Side-chain changes in a minibinder against a YbaK domain protein

The target is a YbaK/aminoacyl-tRNA synthetase-associated domain-containing protein from Chloroflexota: MNTQPPASLALSQQNIPHQVFVHEGPIHSIEQAAAERNQDVSQVIRSILFRLNEGEYAMVLIAGKKQISWRTLRQHFGMSRLTTASPEEVLEITGYPIGSVSPFGLKSPLTILADQNVFAQTAVSLGSGVSGTAIMMLTENLKKALGDIEIGNFAQV

The starting design is an 87-residue minibinder: SLEEFVNKERVKLYNKIDVEKLIKKIEKYINKLKEKDENLYLRLKSALNDLKEYYKEFKEKIETKEDLDDFVDNFKIPIIQPGPGFQ

Predicted structure:
Amino acid sequence: MNTQPPASLALSQQNIPHQVFVHEGPIHSIEQAAAERNQDVSQVIRSILFRLNEGEYAMVLIAGKKQISWRTLRQHFGMSRLTTASPEEVLEITGYPIGSVSPFGLKSPLTILADQNVFAQTAVSLGSGVSGTAIMMLTENLKKALGDIEIGNFAQV
Amino acid sequence: SLEEFVNKERVKLYNKIDVEKLIKKIEKYINKLKEKDENLYLRLKSALNDLKEYYKEFKEKIETKEDLDDFVDNFKIPIIQPGPGFQ
Repeated sequence: MNTQPPASLALSQQNIPHQVFVHEGPIHSIEQAAAERNQDVSQVIRSILFRLNEGEYAMVLIAGKKQISWRTLRQHFGMSRLTTASPEEVLEITGYPIGSVSPFGLKSPLTILADQNVFAQTAVSLGSGVSGTAIMMLTENLKKALGDIEIGNFAQV
Repeated sequence: SLEEFVNKERVKLYNKIDVEKLIKKIEKYINKLKEKDENLYLRLKSALNDLKEYYKEFKEKIETKEDLDDFVDNFKIPIIQPGPGFQ
């Protein structure tokens, strides 16, 4: 219990069913991560932090190896430019080191967008806040836990 | 019109050459990292393979400088913010 990942703690406090998966060694690819979790790659959700103009941030959830539609994000925020947040910004804004980022248990409130393909499979895995560890959960519970976040077409087609 | 066709094909050839040259330069850089940090090397190699697959699928959609910049920025995401469970 003292080693419960922060995202798992947050989900438990919301009474959201989930499981914690622990990888035995280093992960070098999303294919490896998915295979070890007994998942398709499309079930592995990446939580990517973006820096908007004026020092504002947003997190985008994207499935598997889907690529970000930068054009869609620029249009969504009404900006000509935005960038991926640096590792230092990720830690400062989310409270999580890179490789462990989760939409759950965040240090402070944060705008979250989810690509529609995040909800295409019946189950998913996500970051936990702890390196080498993932949250495993049903997609219906992911949607419940995320609440009223914006879902859209944020992946390159 | 013939002019429009020629201009479109020239842009495609220019962009294709630039992306392929970029990929080769990235691969050379990544290979030099193998002896310094094997875990980083393996992650970057995986990201490069993803870049190659994406390029192979979407090369006809890289028609402008903005498209190229977006393509490069997508390659950088797994380097800057590796996925869940990575070290």

The binder's third helix runs past target His28, Ser29, Lys65 and Gln67. Its fourth meets target Ile68, Trp70, Arg71 and Arg74, and its tail reaches across the strand around target Ile48 toward Gly99 and Gly132. All structures and binding effects here are computed rather than measured, so they may be mistaken. The starting design is the first lead, and residues are the binder's unless marked as the target's.

The first trial makes the changes Asp70→Met and Asn74→Ser. Asp70 rests on target Trp70 and forms a salt bridge with target Arg74, while Asn74 touches target Gln67 and Ile68 and hydrogen-bonds to the latter's backbone. Predicted binding is sharply reduced, and both changes are dropped. The variant cannot be placed reliably, so its contacts are unknown. Losing a charge pair and a backbone bond together could be the cause.

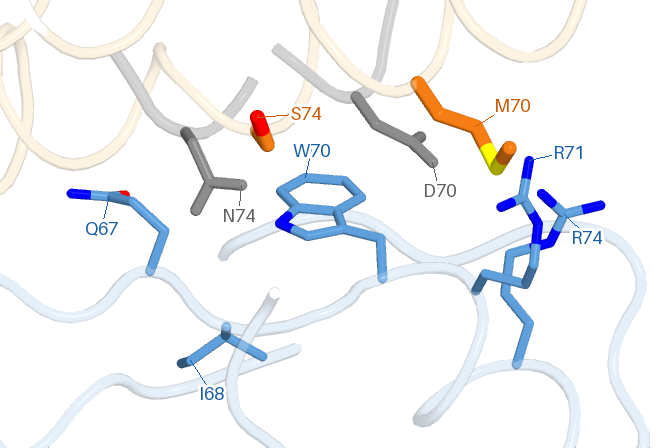
Asp70→Met and Asn74→Ser near target Gln67, Ile68, Trp70, Arg71 and Arg74, with old side chains gray, new ones orange and target residues blue. Dashes in these pictures mark polar contacts in a single prediction; the text counts only contacts that most of the models share.

Next come Gly83→Pro and Gln87→Asn in the tail. Gly83 only grazes target Arg46 and Gly99, and Gln87 lies against target Pro26. The pair is predicted to improve binding and gives the new lead. Pro83 packs against target Ile30 and Arg46, while Asn87 lightly touches the target loops around Pro26 and Ser131. Proline may add nonpolar contact and stiffen the tail, though its share of the gain is not isolated.

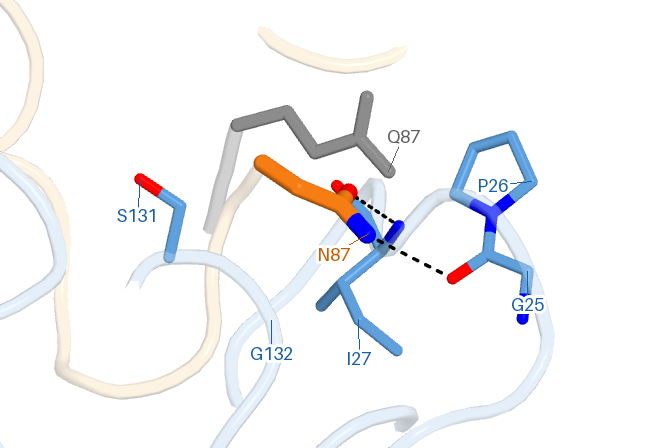
Gln87→Asn with target Gly25, Pro26, Ile27, Ser131 and Gly132.

Lys61→Gln in the third helix is tried with Pro78→Leu in the fourth. In the current lead, Lys61 just brushes target Val157 and Pro78 has no lasting contact. Predicted binding is improved, and both are carried forward. Gln61 hydrogen-bonds to target Gln156 and the backbone of target Val157, which suits an amide able to both donate and accept. Leu78 hardly reaches target Arg46, but removing proline may relax the helix, and neighboring Ile77 gains contact with target Thr84.

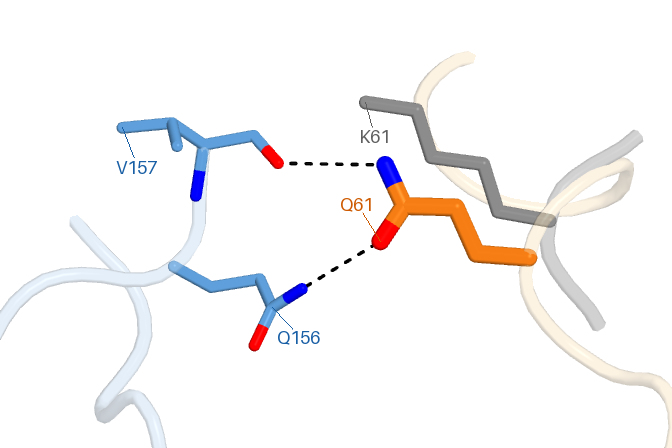
Lys61→Gln with target Gln156 and Val157.

The fourth trial combines Asn39→Asp and Tyr54→Phe, both in the third helix. Asn39 hydrogen-bonds to target His28. Tyr54 lies on target Lys65 and Gln67 and bonds to that lysine's backbone. Predicted binding is essentially unchanged, so the lead stays. Asp39 keeps the histidine bond, and Phe54 keeps the packing without the hydroxyl. Asn87 loses some contact at no apparent net cost.

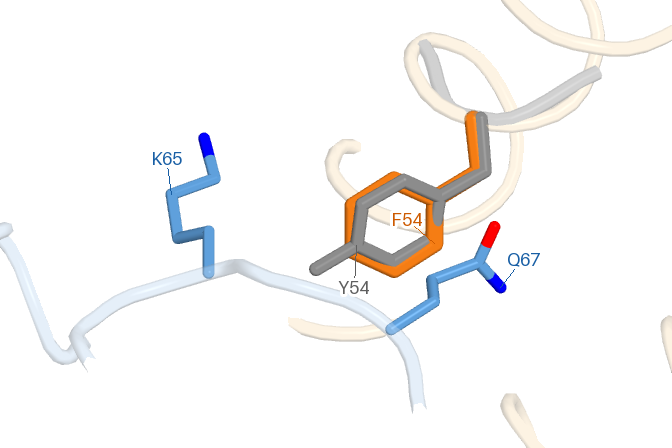
Tyr54→Phe with target Lys65 and Gln67.

Asn74→Val and Ile80→Leu follow in the fourth helix. Asn74 bonds to the backbone of target Ile68, and Ile80 sits on target Thr84 and Pro87. There is little difference in predicted binding, and neither is kept. Val74 retains only target Gln67, and Leu80 only target Pro87. The Asn74 bond therefore seems dispensable, which makes Asp70 the stronger suspect in the first trial, although serine and valine need not behave alike.

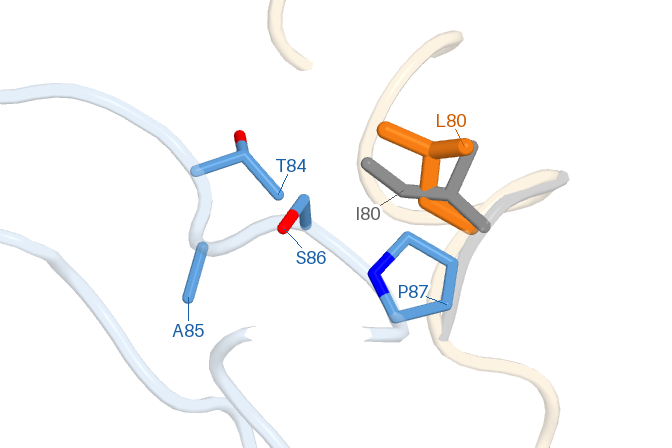
Ile80→Leu with target Thr84, Ala85, Ser86 and Pro87.

Tyr54→Phe is then paired with Lys76→Leu. Tyr54 still contacts target Lys65 and Gln67, while Lys76, in the fourth helix, has no stable target partner. This trial is predicted to improve binding and becomes the current lead. Phe54 packs as before and Leu76 also stays clear of the target. Elsewhere, Ile80 picks up target Ser86 and Pro83 loses target Arg46. These contacts do not explain the gain. Since Phe54 brought none with its earlier partner, an indirect effect of Leu76 is possible.

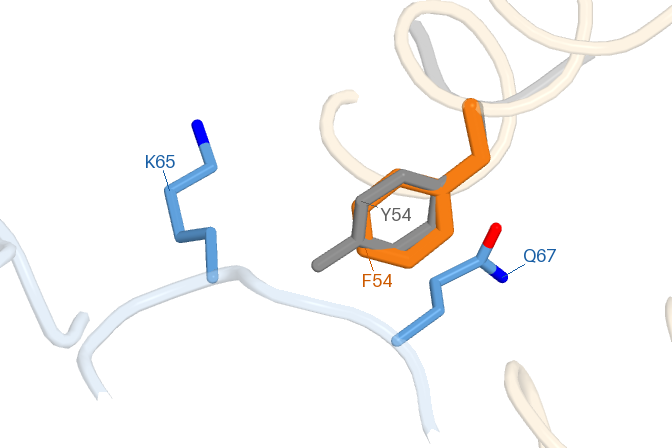
Tyr54→Phe beside target Lys65 and Gln67.

The next changes are Ser46→Ala in the third helix and Phe71→Tyr in the fourth. Ser46 touches target Ser29, and Phe71 skims target Gln67. Predicted binding holds about level, and the lead is retained. Both replacements make the same contacts as their predecessors, suggesting that a hydroxyl matters little at either position.

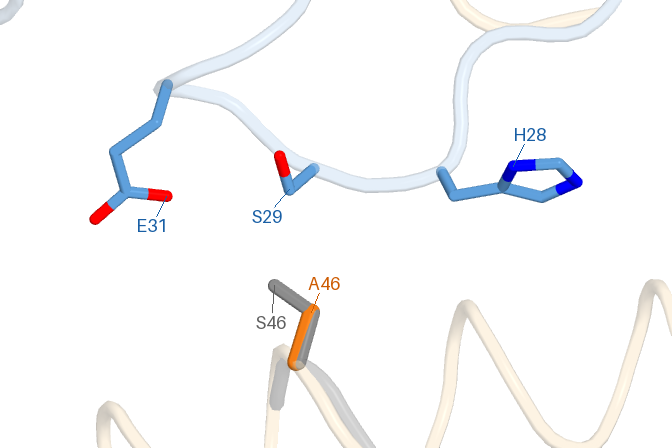
Ser46→Ala with target His28, Ser29 and Glu31.

The eighth trial makes Ile77→Tyr and Gln81→Thr, where the fourth helix gives way to the tail. Ile77 nestles among target Ile48, Phe50, Ile68, Trp70 and Thr84. Gln81 packs on target Ile48, Leu49, Thr84 and Val90 and hydrogen-bonds to the backbones of target Leu49 and Ala85. The pair is predicted to impair binding severely and is discarded. Tyr77 keeps only target Thr84, and Thr81 barely meets target Arg46 and Ile98. Tyrosine is probably too bulky for the hydrophobic patch, and threonine too short to reach the backbone groups.

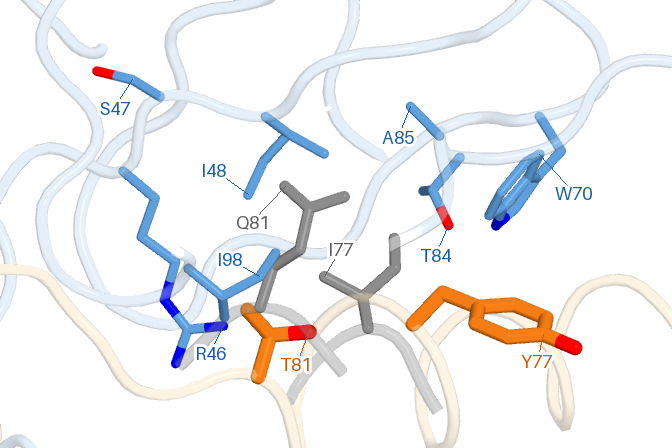
Ile77→Tyr and Gln81→Thr with target Arg46, Ser47, Ile48, Trp70, Thr84, Ala85 and Ile98.

Arg43→Tyr and Phe54→Ala both fall in the third helix. Arg43 lies on target His28 and bonds to the backbone of target Ile27, while Phe54 covers target Lys65 and Gln67. Predicted binding is about the same, and neither is adopted. Tyr43 and Ala54 keep only glancing contact, with target His28 and Gln67 respectively. Asn39 now packs on the histidine and may compensate, but even the ring at position 54 appears optional.

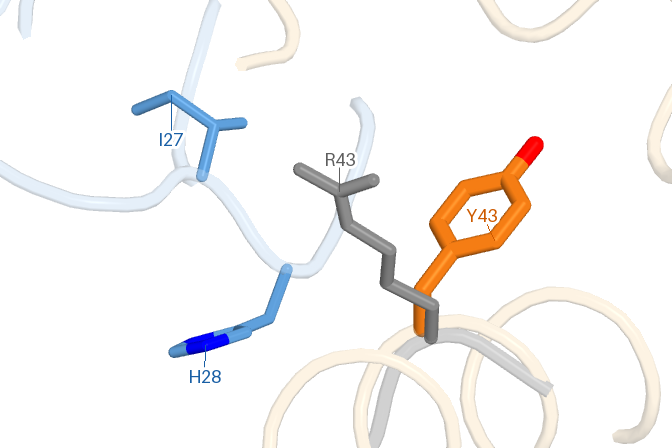
Arg43→Tyr with target Ile27 and His28.

Glu53→Gln and Glu66→His alter the third and fourth helices. Glu53 forms a salt bridge with target Lys65, and Glu66 with target Arg74. Predicted binding hardly moves, leaving the lead in place. Neither new residue holds a steady contact. The bridges may be redundant, since in the lead Asp50 and Asp70 pair with the same target residues.

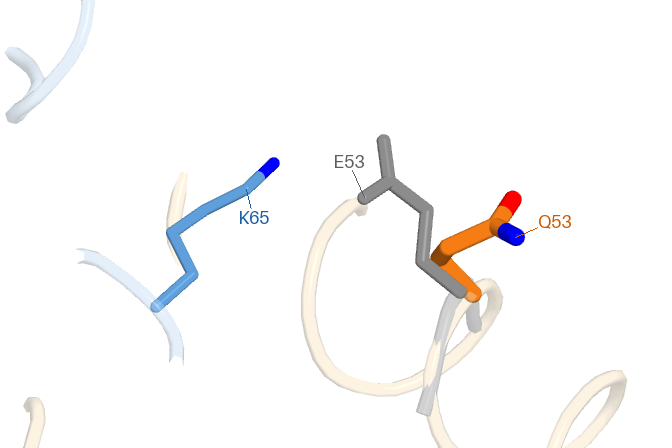
Glu53→Gln with target Lys65.

In the tail, Gln81→Leu is combined with Gly85→Leu. Gln81 bonds to target Leu49 and Ala85, and Gly85 makes a backbone-to-backbone hydrogen bond with target Gly99. Predicted binding is greatly reduced, and the variant is set aside. Leu81 lies against target Pro87 instead, Leu85 scarcely touches target Gly99, and Ile77 loses target Phe50 and Trp70. Leucine cannot replace the amide's hydrogen bonds, and a side chain at position 85 may prevent close backbone approach.

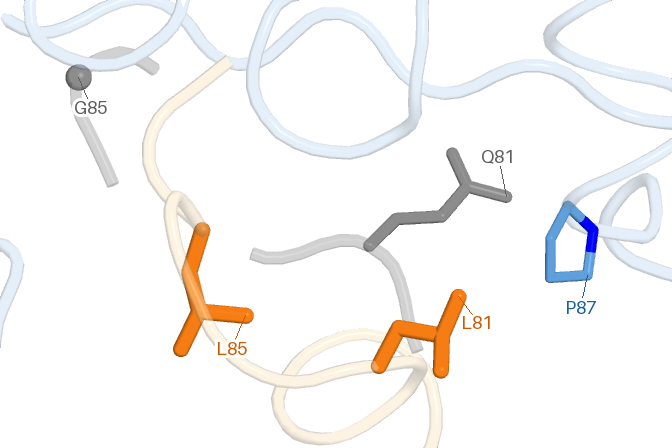
Gln81→Leu and Gly85→Leu with target Pro87, the old binder overlaid on the new pose.

Another trial joins Leu42→Asp in the third helix with Gln81→Gly. Leu42 rests on target His28, and Gln81 reaches the backbones of target Leu49 and Ala85. Together they are predicted to impair binding heavily, so the lead stands. Asp42 has no lasting contact, and Gly81 only brushes target Ile98. Asn39, Arg43 and Ser46 also lose contacts along the target's Ile27 to Ser29 loop. Losing the glutamine is a likely cause, though Asp42 may contribute.

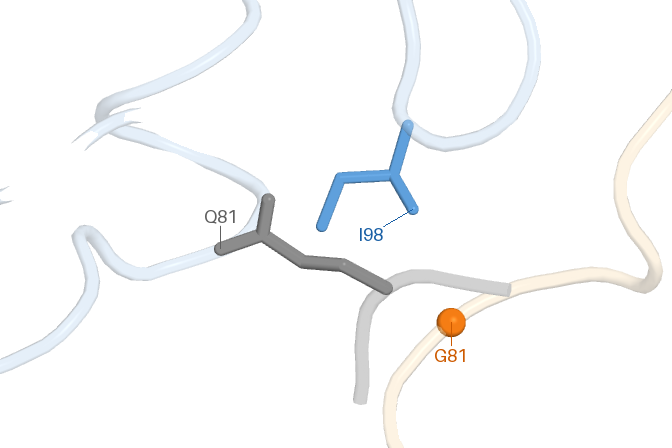
Gln81→Gly with target Ile98, the old binder overlaid on the new pose.

Arg43→Lys comes with Ile80→Gln. Arg43 contacts target Ile27 and His28, and Ile80 spans target Thr84, Ser86 and Pro87. Predicted binding is roughly unchanged, and neither is carried forward. Lys43 stays on target His28 without the backbone bond, and Gln80 stays on target Pro87. A long side chain of another kind seems adequate at both spots.

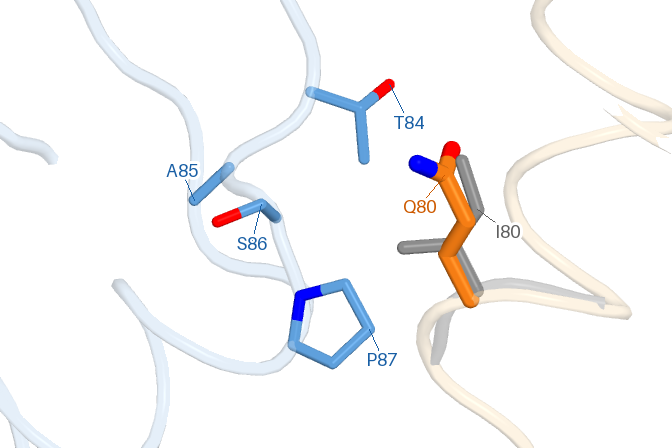
Ile80→Gln with target Thr84, Ala85, Ser86 and Pro87.

Leu42→Lys and Ile80→Ala replace the leucine on target His28 and the isoleucine on target Thr84, Ser86 and Pro87. Predicted binding stays much the same, as does the lead. Lys42 still packs on the histidine, plausibly through the hydrocarbon stretch that aspartate lacks. Ala80 only skims target Pro87 and Ile98, so bulk there appears to add little.

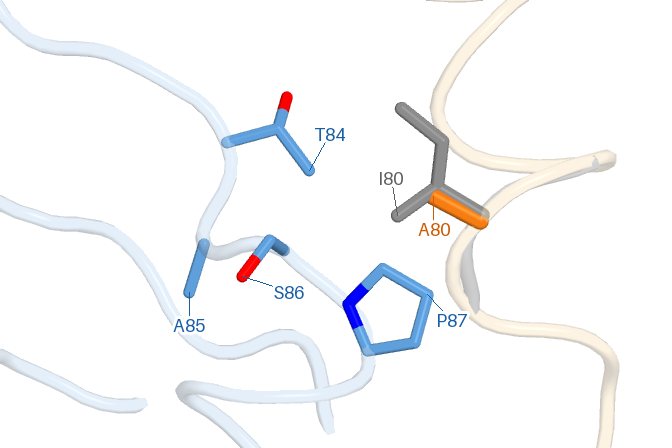
Ile80→Ala with target Thr84, Ala85, Ser86 and Pro87.

Asn39→Thr is tried alongside Phe54→Tyr. Asn39 bonds to target His28, and Phe54 lies on target Lys65 and Gln67. Predicted binding is effectively unchanged, and neither is kept. Thr39 loses its hydrogen bond, while Tyr54 regains one to the backbone of target Lys65. These effects could cancel, or both bonds may be minor.

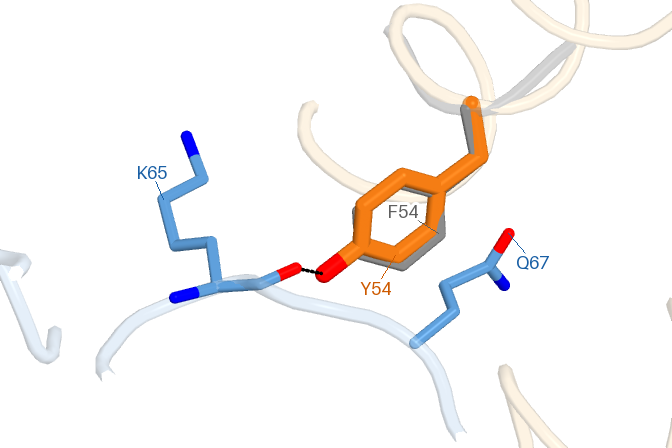
Phe54→Tyr with target Lys65 and Gln67.

The best design overall comes from the sixth trial and carries Tyr54→Phe, Lys61→Gln, Lys76→Leu, Pro78→Leu, Gly83→Pro and Gln87→Asn. It is predicted to bind far better than the start, with a confidently modelled interface: SLEEFVNKERVKLYNKIDVEKLIKKIEKYINKLKEKDENLYLRLKSALNDLKEFYKEFKEQIETKEDLDDFVDNFLILIIQPPPGFN

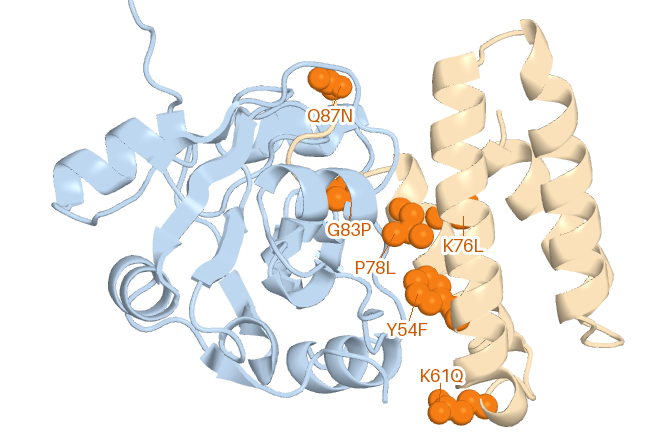
The final complex, with the target pale blue, the binder pale orange and side chains that differ from the start as orange spheres.

The predictions favor an interface centered on the fourth helix and tail. Gln81 has the strongest case, with an amide that reaches the backbones of target Leu49 and Ala85. Every replacement came with a large predicted loss, though always beside another change. With the same caveat, they favor a branched aliphatic Ile77 in the target's hydrophobic patch, Gly85 against target Gly99, and an acidic Asp70 by target Arg74. Gln61, Pro83 and Asn87, along with leucines at 76 and 78, arrived in pairs predicted to improve binding and are worth retaining.

Binder positions 39, 43, 46, 53, 54, 66, 71 and 80 look tolerant of the substitutions tried. The predictions argue against shortening Gln81 or making it nonpolar, and they suggest caution with a large ring at 77, bulk at 85, loss of the acid at 70, or aspartate at 42.